The target was a bacterial arsenate reductase.

Target sequence: MSIIIYHNPKCSKSRTTLAILEQKNVDFEIIKYLENPPTINELKQLLIDLKLEARLLIRKGELEYKEKGLDDKHLTEDQLISAMVKTPKLIERPIVRTSKGVVIGRPPENIFSIL

Starting nanobody, numbered sequentially along the chain: QVQLQESGGGLVQAGGSLRLSCAASGYTLSTYLMGWYRQAPGKEREFVAAIDIDGLTFYADSVKGRFTISRDNAKNTVYLQMNSLKPEDTAVYYCAALDIFGSGGKRYWGQGTQVTVSS

In silico complex, binder last:
Amino acid sequence: MSIIIYHNPKCSKSRTTLAILEQKNVDFEIIKYLENPPTINELKQLLIDLKLEARLLIRKGELEYKEKGLDDKHLTEDQLISAMVKTPKLIERPIVRTSKGVVIGRPPENIFSIL
Amino acid sequence: QVQLQESGGGLVQAGGSLRLSCAASGYTLSTYLMGWYRQAPGKEREFVAAIDIDGLTFYADSVKGRFTISRDNAKNTVYLQMNSLKPEDTAVYYCAALDIFGSGGKRYWGQGTQVTVSS
Repeated sequence: MSIIIYHNPKCSKSRTTLAILEQKNVDFEIIKYLENPPTINELKQLLIDLKLEARLLIRKGELEYKEKGLDDKHLTEDQLISAMVKTPKLIERPIVRTSKGVVIGRPPENIFSIL
Repeated sequence: QVQLQESGGGLVQAGGSLRLSCAASGYTLSTYLMGWYRQAPGKEREFVAAIDIDGLTFYADSVKGRFTISRDNAKNTVYLQMNSLKPEDTAVYYCAALDIFGSGGKRYWGQGTQVTVSS
């Protein structure tokens, strides 16, 4: 079983989620998604497994959300996914994948459901 | 490369206390997730405690209330205060540093220090 955390070390909830994985003594991989963003297909699969529309994964408080006009309700799912891949700071974090599913670690304790 | 040195292990009576120290030379630990692990003979290494860069602490259920992890960034040292020790705490204790800002999340280990709790 491969556990992956899409991690931002400057985010306290991402650090807490990572520390919980360490506490559980499981093998996991850290992907610093700001440096190594998911591909479009990877992000599509994450959204399917999260059971979320792309708009609910986007961090709406980022300056880039307004600058890129992402609040436009006419934008398609693919357009929103492309925007997140091109501007990864828009992606809500942390995202944790295990063999049991995918969650957003907000609150960090959400990961207990997939461990 | 981070090199970690544990100290403070030894033989102690049940109910007693020990303080383990973990120091690094040549590198600053303040940006690492620091942890303590232990391995008893014939068992897998298990998590004991961790402290993140903000000072938030995490403990295994078996040690909550008895062990306290802390860090002193000025001394570049992490401590594990172990109180109310039980024979079940007998193990080699390892300090670990996880580089959460570096590429790949590299983890560094010390050589370990023996803790033996006699009844």

All structures and binding outcomes here came from computation rather than experiment.

Design 1 introduced L33Y, I53L, G102I and G105F into the starting nanobody. The predicted effect on binding was strongly negative. Binder L33 had rested against target A19 and E22, and I53 against target R15, while both glycines had only grazed the surface. The variant could not be placed reliably. Added bulk may have crowded the interface, but no substitution could be singled out, and the starting sequence remained the running best.

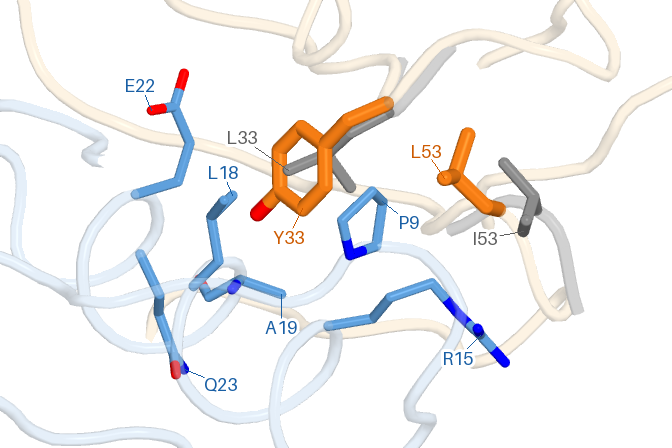
L33Y and I53L overlaid on the earlier pose near target P9, R15, L18, A19, E22 and Q23, with old side chains gray, new ones orange and target residues blue. Only one of the repeated predictions is pictured each time, with dashes for its possible hydrogen bonds; the discussion ignores those that don't recur across predictions.

Design 2 carried G102A alone, and its predicted engagement with the target intensified. The glycine had brushed target K32, and the alanine brushed both I30 and K32. Such light contacts explained little, though the methyl group may have restrained the flexible CDR3 loop. This became the running best.

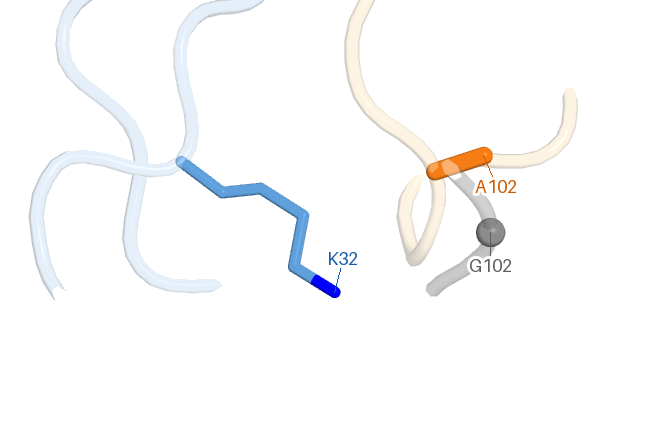
G102A beside target K32.

Design 3 combined L33N, Y59S, L98I and S103M. The computed consequence was greatly weakened binding. Previously, binder L33 had packed against target A19 and E22, L98 against target F28, and the Y59 backbone had hydrogen-bonded to target Q23; S103 had been peripheral. No dependable pose emerged. A polar asparagine in place of the packed L33 was one possible cause among several.

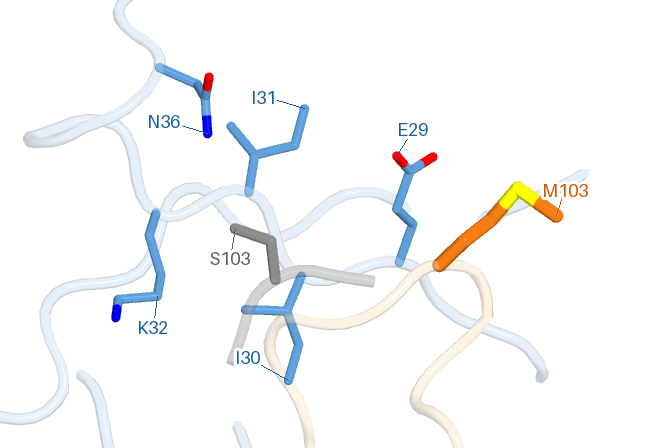
S103M overlaid on the earlier pose near target E29, I30, I31, K32 and N36.

Design 4 made D52N, I100V and the reversion A102G. The modelled effect on binding was positive. Binder N52 lightly touched target T16 and A19, where the aspartate had made no lasting contact. The shorter V100 kept the backbone hydrogen bond to target H7 and the packing on R15 but gave up L18. Binder L98 now packed on that leucine, and Y37 on target E22, while contacts at 102 were unchanged. Repacking or the removal of a charge may have helped, and all three substitutions passed into the running best.

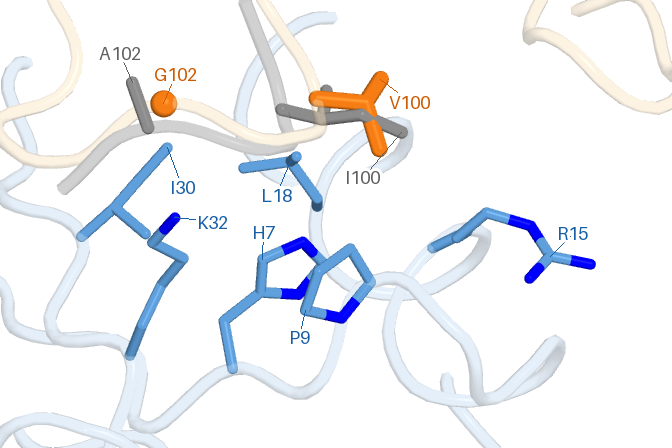
I100V and A102G among target H7, P9, R15, L18, I30 and K32.

Design 5 carried G102E, and its predicted engagement faded sharply. The glutamate grazed target I30 and K32 just as glycine had, but binder L98 lost its packing on target L18, and V100 on target R15. Since glycine and alanine had both been accommodated, a long, charged side chain here probably disturbed how the loop sat.

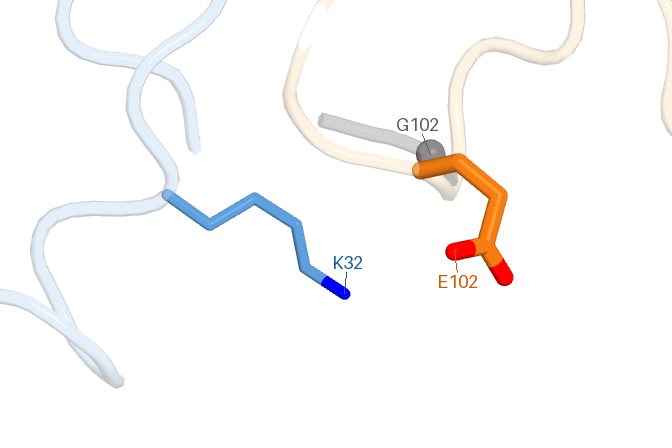
G102E beside target K32.

Design 6 combined L29I, V100I and S103N. The predicted consequence was roughly preserved binding. Binder I100 reached target L18 as well as R15 but lacked the backbone hydrogen bond to H7, and binder R107 stopped packing on target E22. Position 29 stayed off the interface, and 103 remained marginal. Gains and losses may have cancelled, and the running best was unchanged.

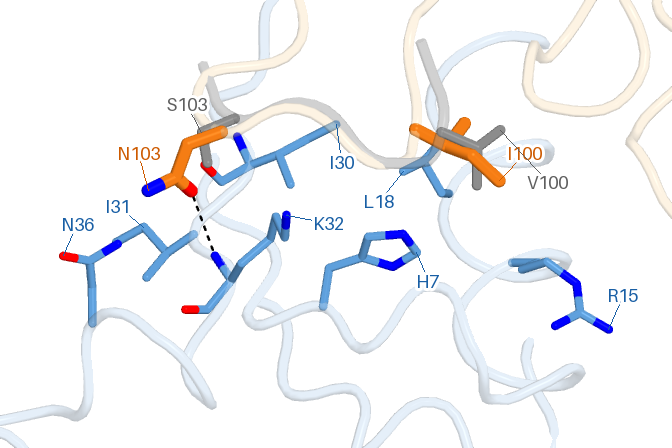
V100I and S103N near target H7, R15, L18, I30 and K32.

Design 7 introduced T31I, N52D, F101Y and S103D. The computed effect on binding was strongly negative. Of the replaced residues, only F101 had been firmly engaged, packing on target P9 and hydrogen-bonding through its backbone to target K32. The variant had no trustworthy pose, so contacts could not show whether the added negative charges or something else was responsible.

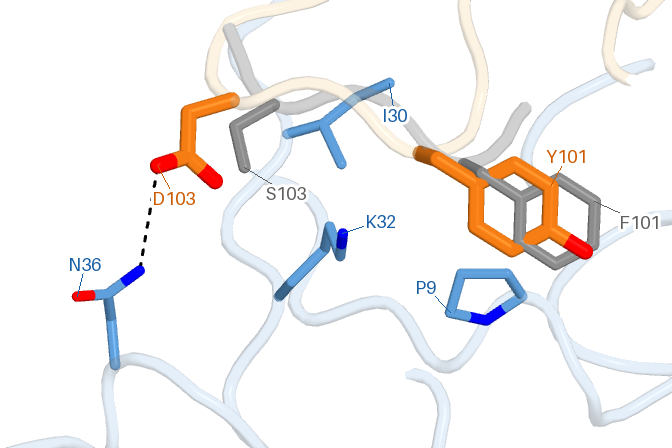
F101Y and S103D near target P9, I30, K32 and N36.

Design 8 carried L33I in CDR1, and its modelled engagement faded. Leucine had lain against target A19 and E22, whereas isoleucine lay against L18 and A19. Binder framework residues Y37 and F47 also lost their packing on target E22, and the Y59 backbone lost its hydrogen bond to target Q23. Branching closer to the backbone apparently altered the fit along the target helix, even with size and hydrophobicity conserved.

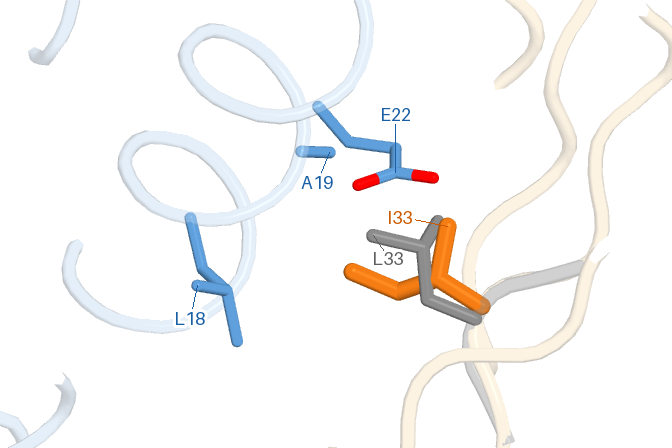
L33I against target L18, A19 and E22.

Design 9 combined F58V, F101Y, S103T and G105S. The predicted consequence was weakened binding. Binder F58 had covered target A19 and Q23, but valine reached only Q23. Y101 kept the phenylalanine's contacts, while positions 103 and 105 lost their light ones. Binder L56 gained packing on target T16, but V100 let go of target H7 and R15, and R107 no longer packed on target E22. Reduced coverage of the helix plausibly contributed, although F58V was not tested alone.

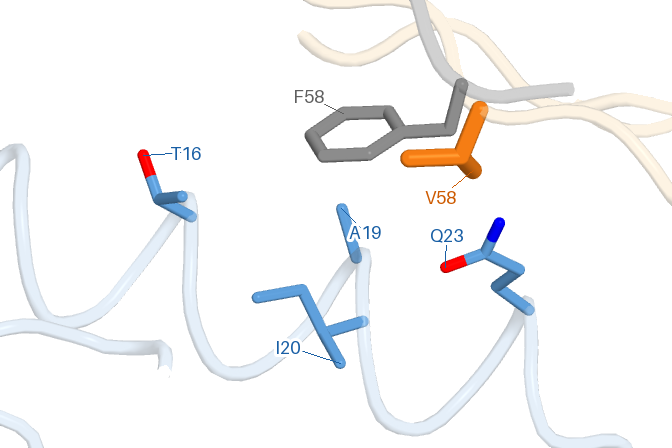
F58V facing target T16, A19, I20 and Q23.

Design 10 made F58Y, V100F, F101Q and G105S. The expected effect on binding was severely negative. Binder F58 had sat on target A19 and Q23, V100 on target R15, and F101 on target P9, but the variant found no convincing placement. A ring at 100 may have been too large, or glutamine a poor replacement for the ring at 101.

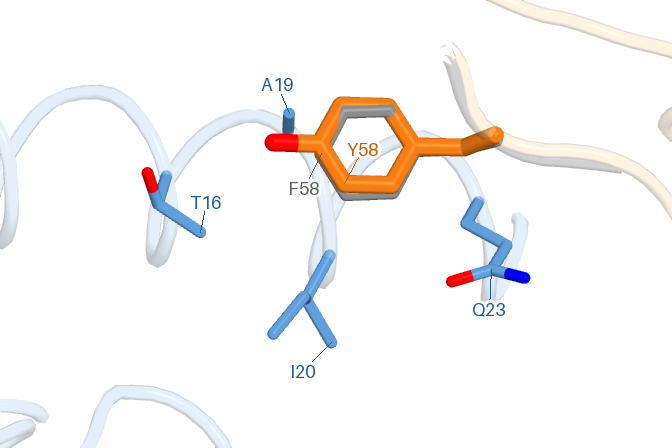
F58Y overlaid on the earlier pose near target T16, A19, I20 and Q23.

Design 11 carried F101Y alone, and its predicted engagement remained about steady. Like phenylalanine, tyrosine packed on target P9 and made the backbone hydrogen bond to target K32. Aromatic faces pair well with proline rings, and the added hydroxyl seemed to matter little. Design 4 remained the running best.

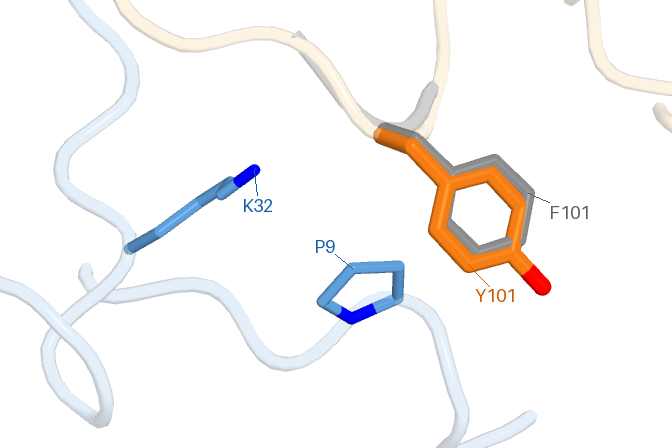
F101Y beside target P9 and K32.

Design 12 combined L33F, D54G, L98M and F101N. The modelled consequence was greatly weakened binding. The substitutions removed the binder carboxylate that had formed a salt bridge with target R15 and the ring that had covered target P9. They also replaced the leucines facing target L18, A19, E22 and F28. Without a reliable pose, the cost could not be divided among them.

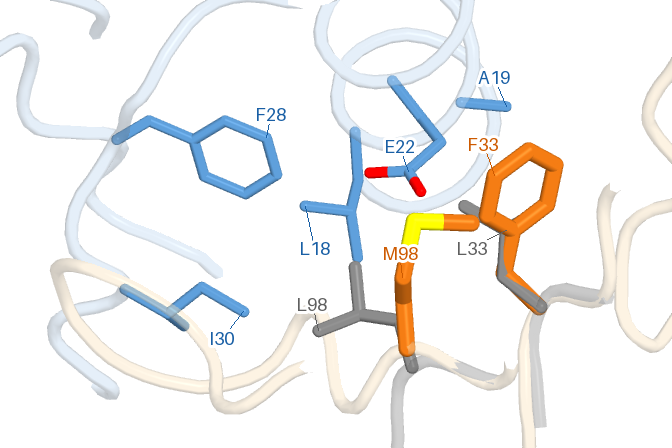
L33F and L98M overlaid on the earlier pose near target L18, A19, E22, F28 and I30.

Design 13 introduced S103P. The predicted effect on binding was strongly negative. Serine had only skimmed target I30 and K32, and proline still skimmed K32. However, neighboring binder G104 lost its backbone-to-backbone hydrogen bond with target I30, and V100 came off target R15. Proline restricts backbone angles and probably bent CDR3 away from a shape that fitted.

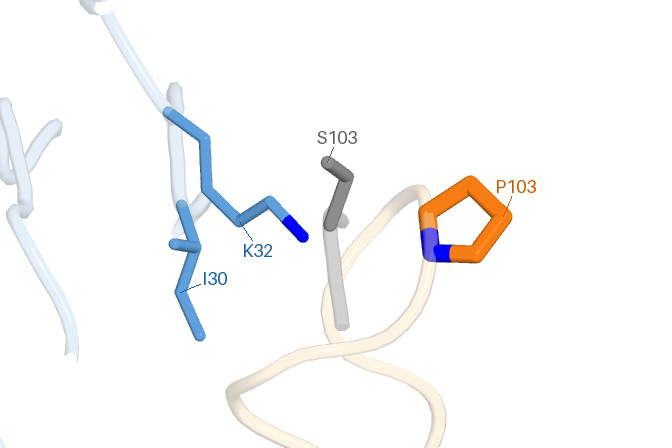
S103P near target I30 and K32.

Design 14 carried N52T, F101E and R107S, and its computed engagement faded steeply. Binder R107 had packed and formed a salt bridge with target E22, and had hydrogen-bonded to the backbone of target V26. Serine offered neither the reach nor the charge, and glutamate at 101 offered no ring for target P9. Either loss could have mattered, but the pose was too uncertain to tell.

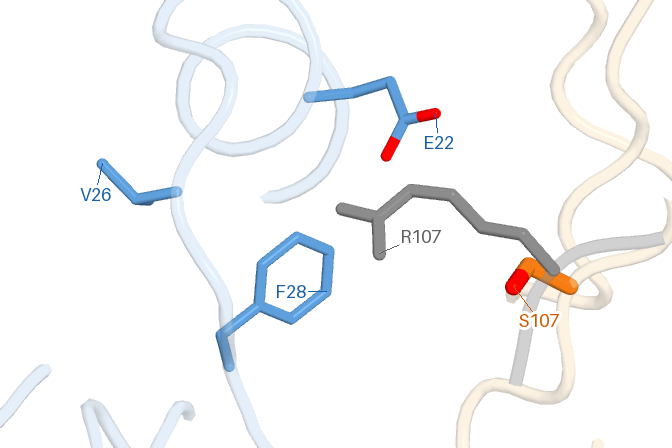
R107S overlaid on the earlier pose near target E22, V26 and F28.

Design 15 combined L33F, L98N, F101Q and G104Y. The predicted consequence was much weaker binding. The nanobody shifted, with F33 now on target E109 and F112, and Y104 packing on target L52 and I104 and hydrogen-bonding with target L56 and N110. The polar replacements at 98 and 101 made no steady contact, where their predecessors had covered target L18, F28 and P9. The new contacts apparently did not make up for those lost.

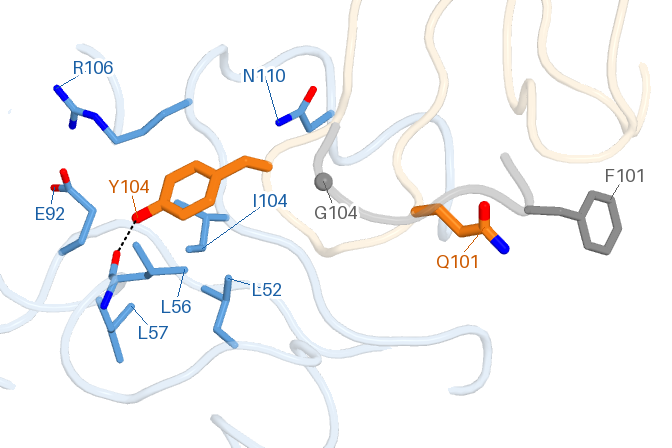
G104Y and F101Q, with the old binder overlaid on the new pose, near target L52, L56, I104 and N110.

Design 16 made I53D, Y59R, F101W and R107G. The modelled effect on binding was strongly negative. Binder I53 had packed along target R15, Y59 had bonded to target Q23, F101 had covered target P9, and R107 had paired with target E22. No credible pose remained. Losing the R107 salt bridge was a plausible contributor, though not an isolated one.

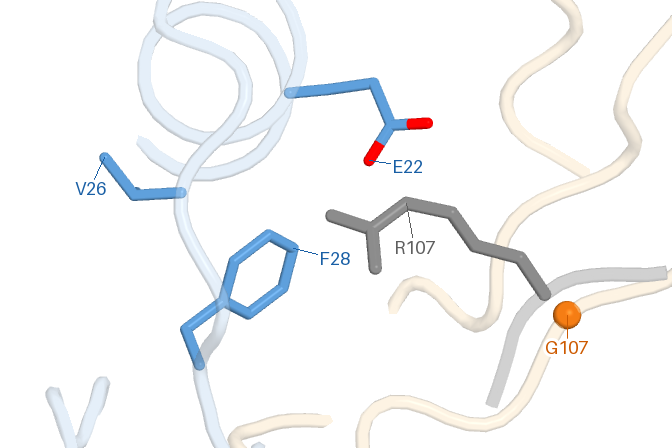
R107G overlaid on the earlier pose near target E22, V26 and F28.

Design 17 carried T31R, F101Y, G104S and G105S, and its predicted engagement intensified. Where binder G105 had only brushed target F28 and I30, serine packed on both and hydrogen-bonded to the F28 backbone. S104 gave up the glycine's backbone bond with target I30, Y101 kept the existing contacts, and R31 stayed off the interface. The new hold on the target strand was a likely contributor, but it seemed to depend on context, since S105 had made no steady contact in design 9. All four substitutions entered the running best.

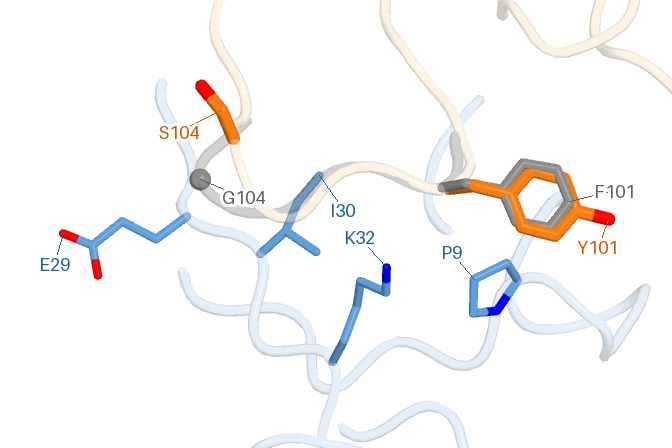
F101Y and G104S near target P9, E29, I30 and K32.

Design 18 combined I53V, Y101R, S104N and R107L. The computed consequence was greatly weakened binding. The binder lost the ring that had faced target P9 and the charge that had paired with target E22, and its side chain beside target R15 was shortened. The variant could not be positioned with confidence, so these remained candidate explanations.

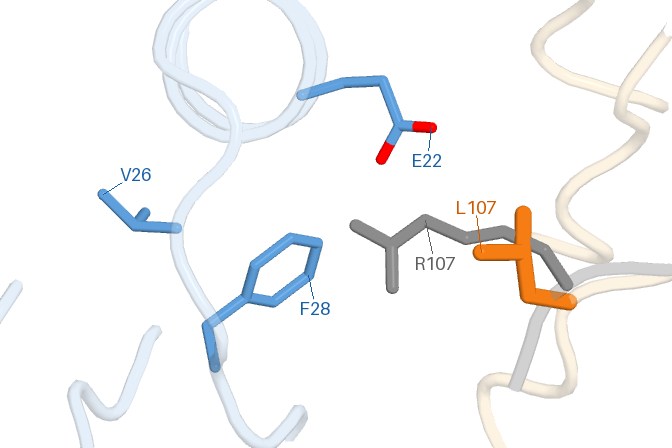
R107L overlaid on the earlier pose near target E22, V26 and F28.

Design 19 introduced T28S, V100I, S103D and S105G. The predicted effect on binding was strongly negative. Binder S105 had held target F28 and I30, V100 had engaged target H7 and R15, and the other two had made little or no contact. No reliable pose was found. Because V100I had been tolerated within design 6, the loss of S105 or the new charge at 103 seemed a likelier cause.

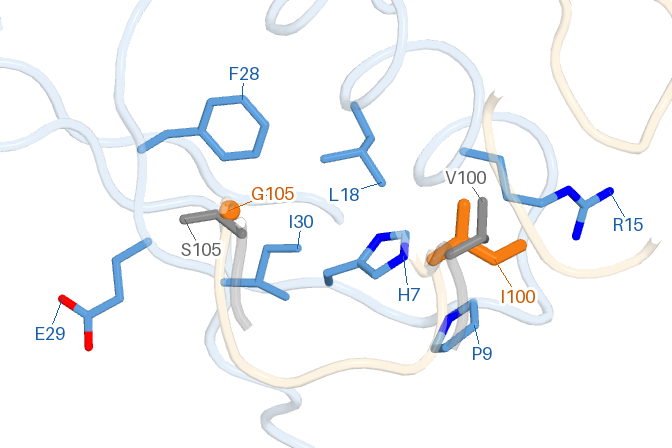
V100I and S105G near target H7, R15, L18, F28 and I30.

The best overall was design 17, which differed from the start by T31R, D52N, I100V, F101Y, G104S and G105S. It was predicted to bind far better than the starting nanobody, with a confidently modelled interface.

Final sequence: QVQLQESGGGLVQAGGSLRLSCAASGYTLSRYLMGWYRQAPGKEREFVAAINIDGLTFYADSVKGRFTISRDNAKNTVYLQMNSLKPEDTAVYYCAALDVYGSSSKRYWGQGTQVTVSS

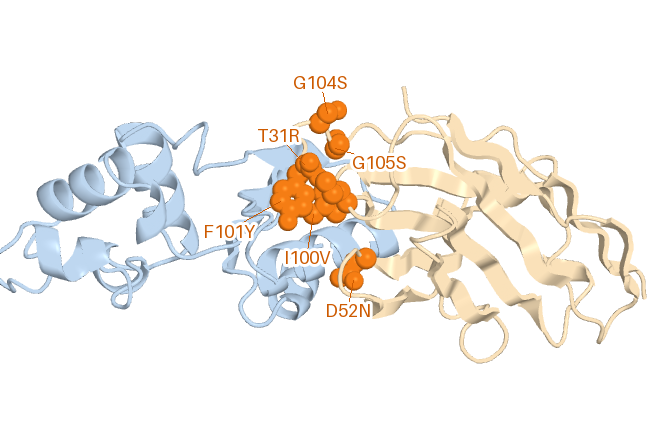
The whole final complex, with the target pale blue, the binder pale orange and side chains that differ from the start as orange spheres.

Along the target helix from R15 to Q23, the predictions favored hydrophobic packing flanked by complementary charges. On the binder, that meant leucine at 33 against target A19 and E22, leucine at 98 against target L18 and F28, and aromatic residues at 37, 47 and 58, with the Y59 backbone bonded to target Q23. Binder I53, D54 and a compact aliphatic residue at 100 met target R15, while binder R107 paired with target E22. Beyond the helix, the predictions favored phenylalanine or tyrosine at 101 over target P9 and, in the final loop, serine at 105 against target F28 and I30. Many of these preferences rested on retained contacts and combined substitutions rather than single tests.

The clearest things to avoid, each isolated by a single substitution, were isoleucine at 33, glutamate at 102 and proline at 103. All three cost modelled contacts elsewhere in the interface. Every combination that removed R107 or the aromatic ring at 101 was also predicted to bind far worse. Across binder positions 102 to 105, the predictions favored small, uncharged residues, even where they hardly touched the target.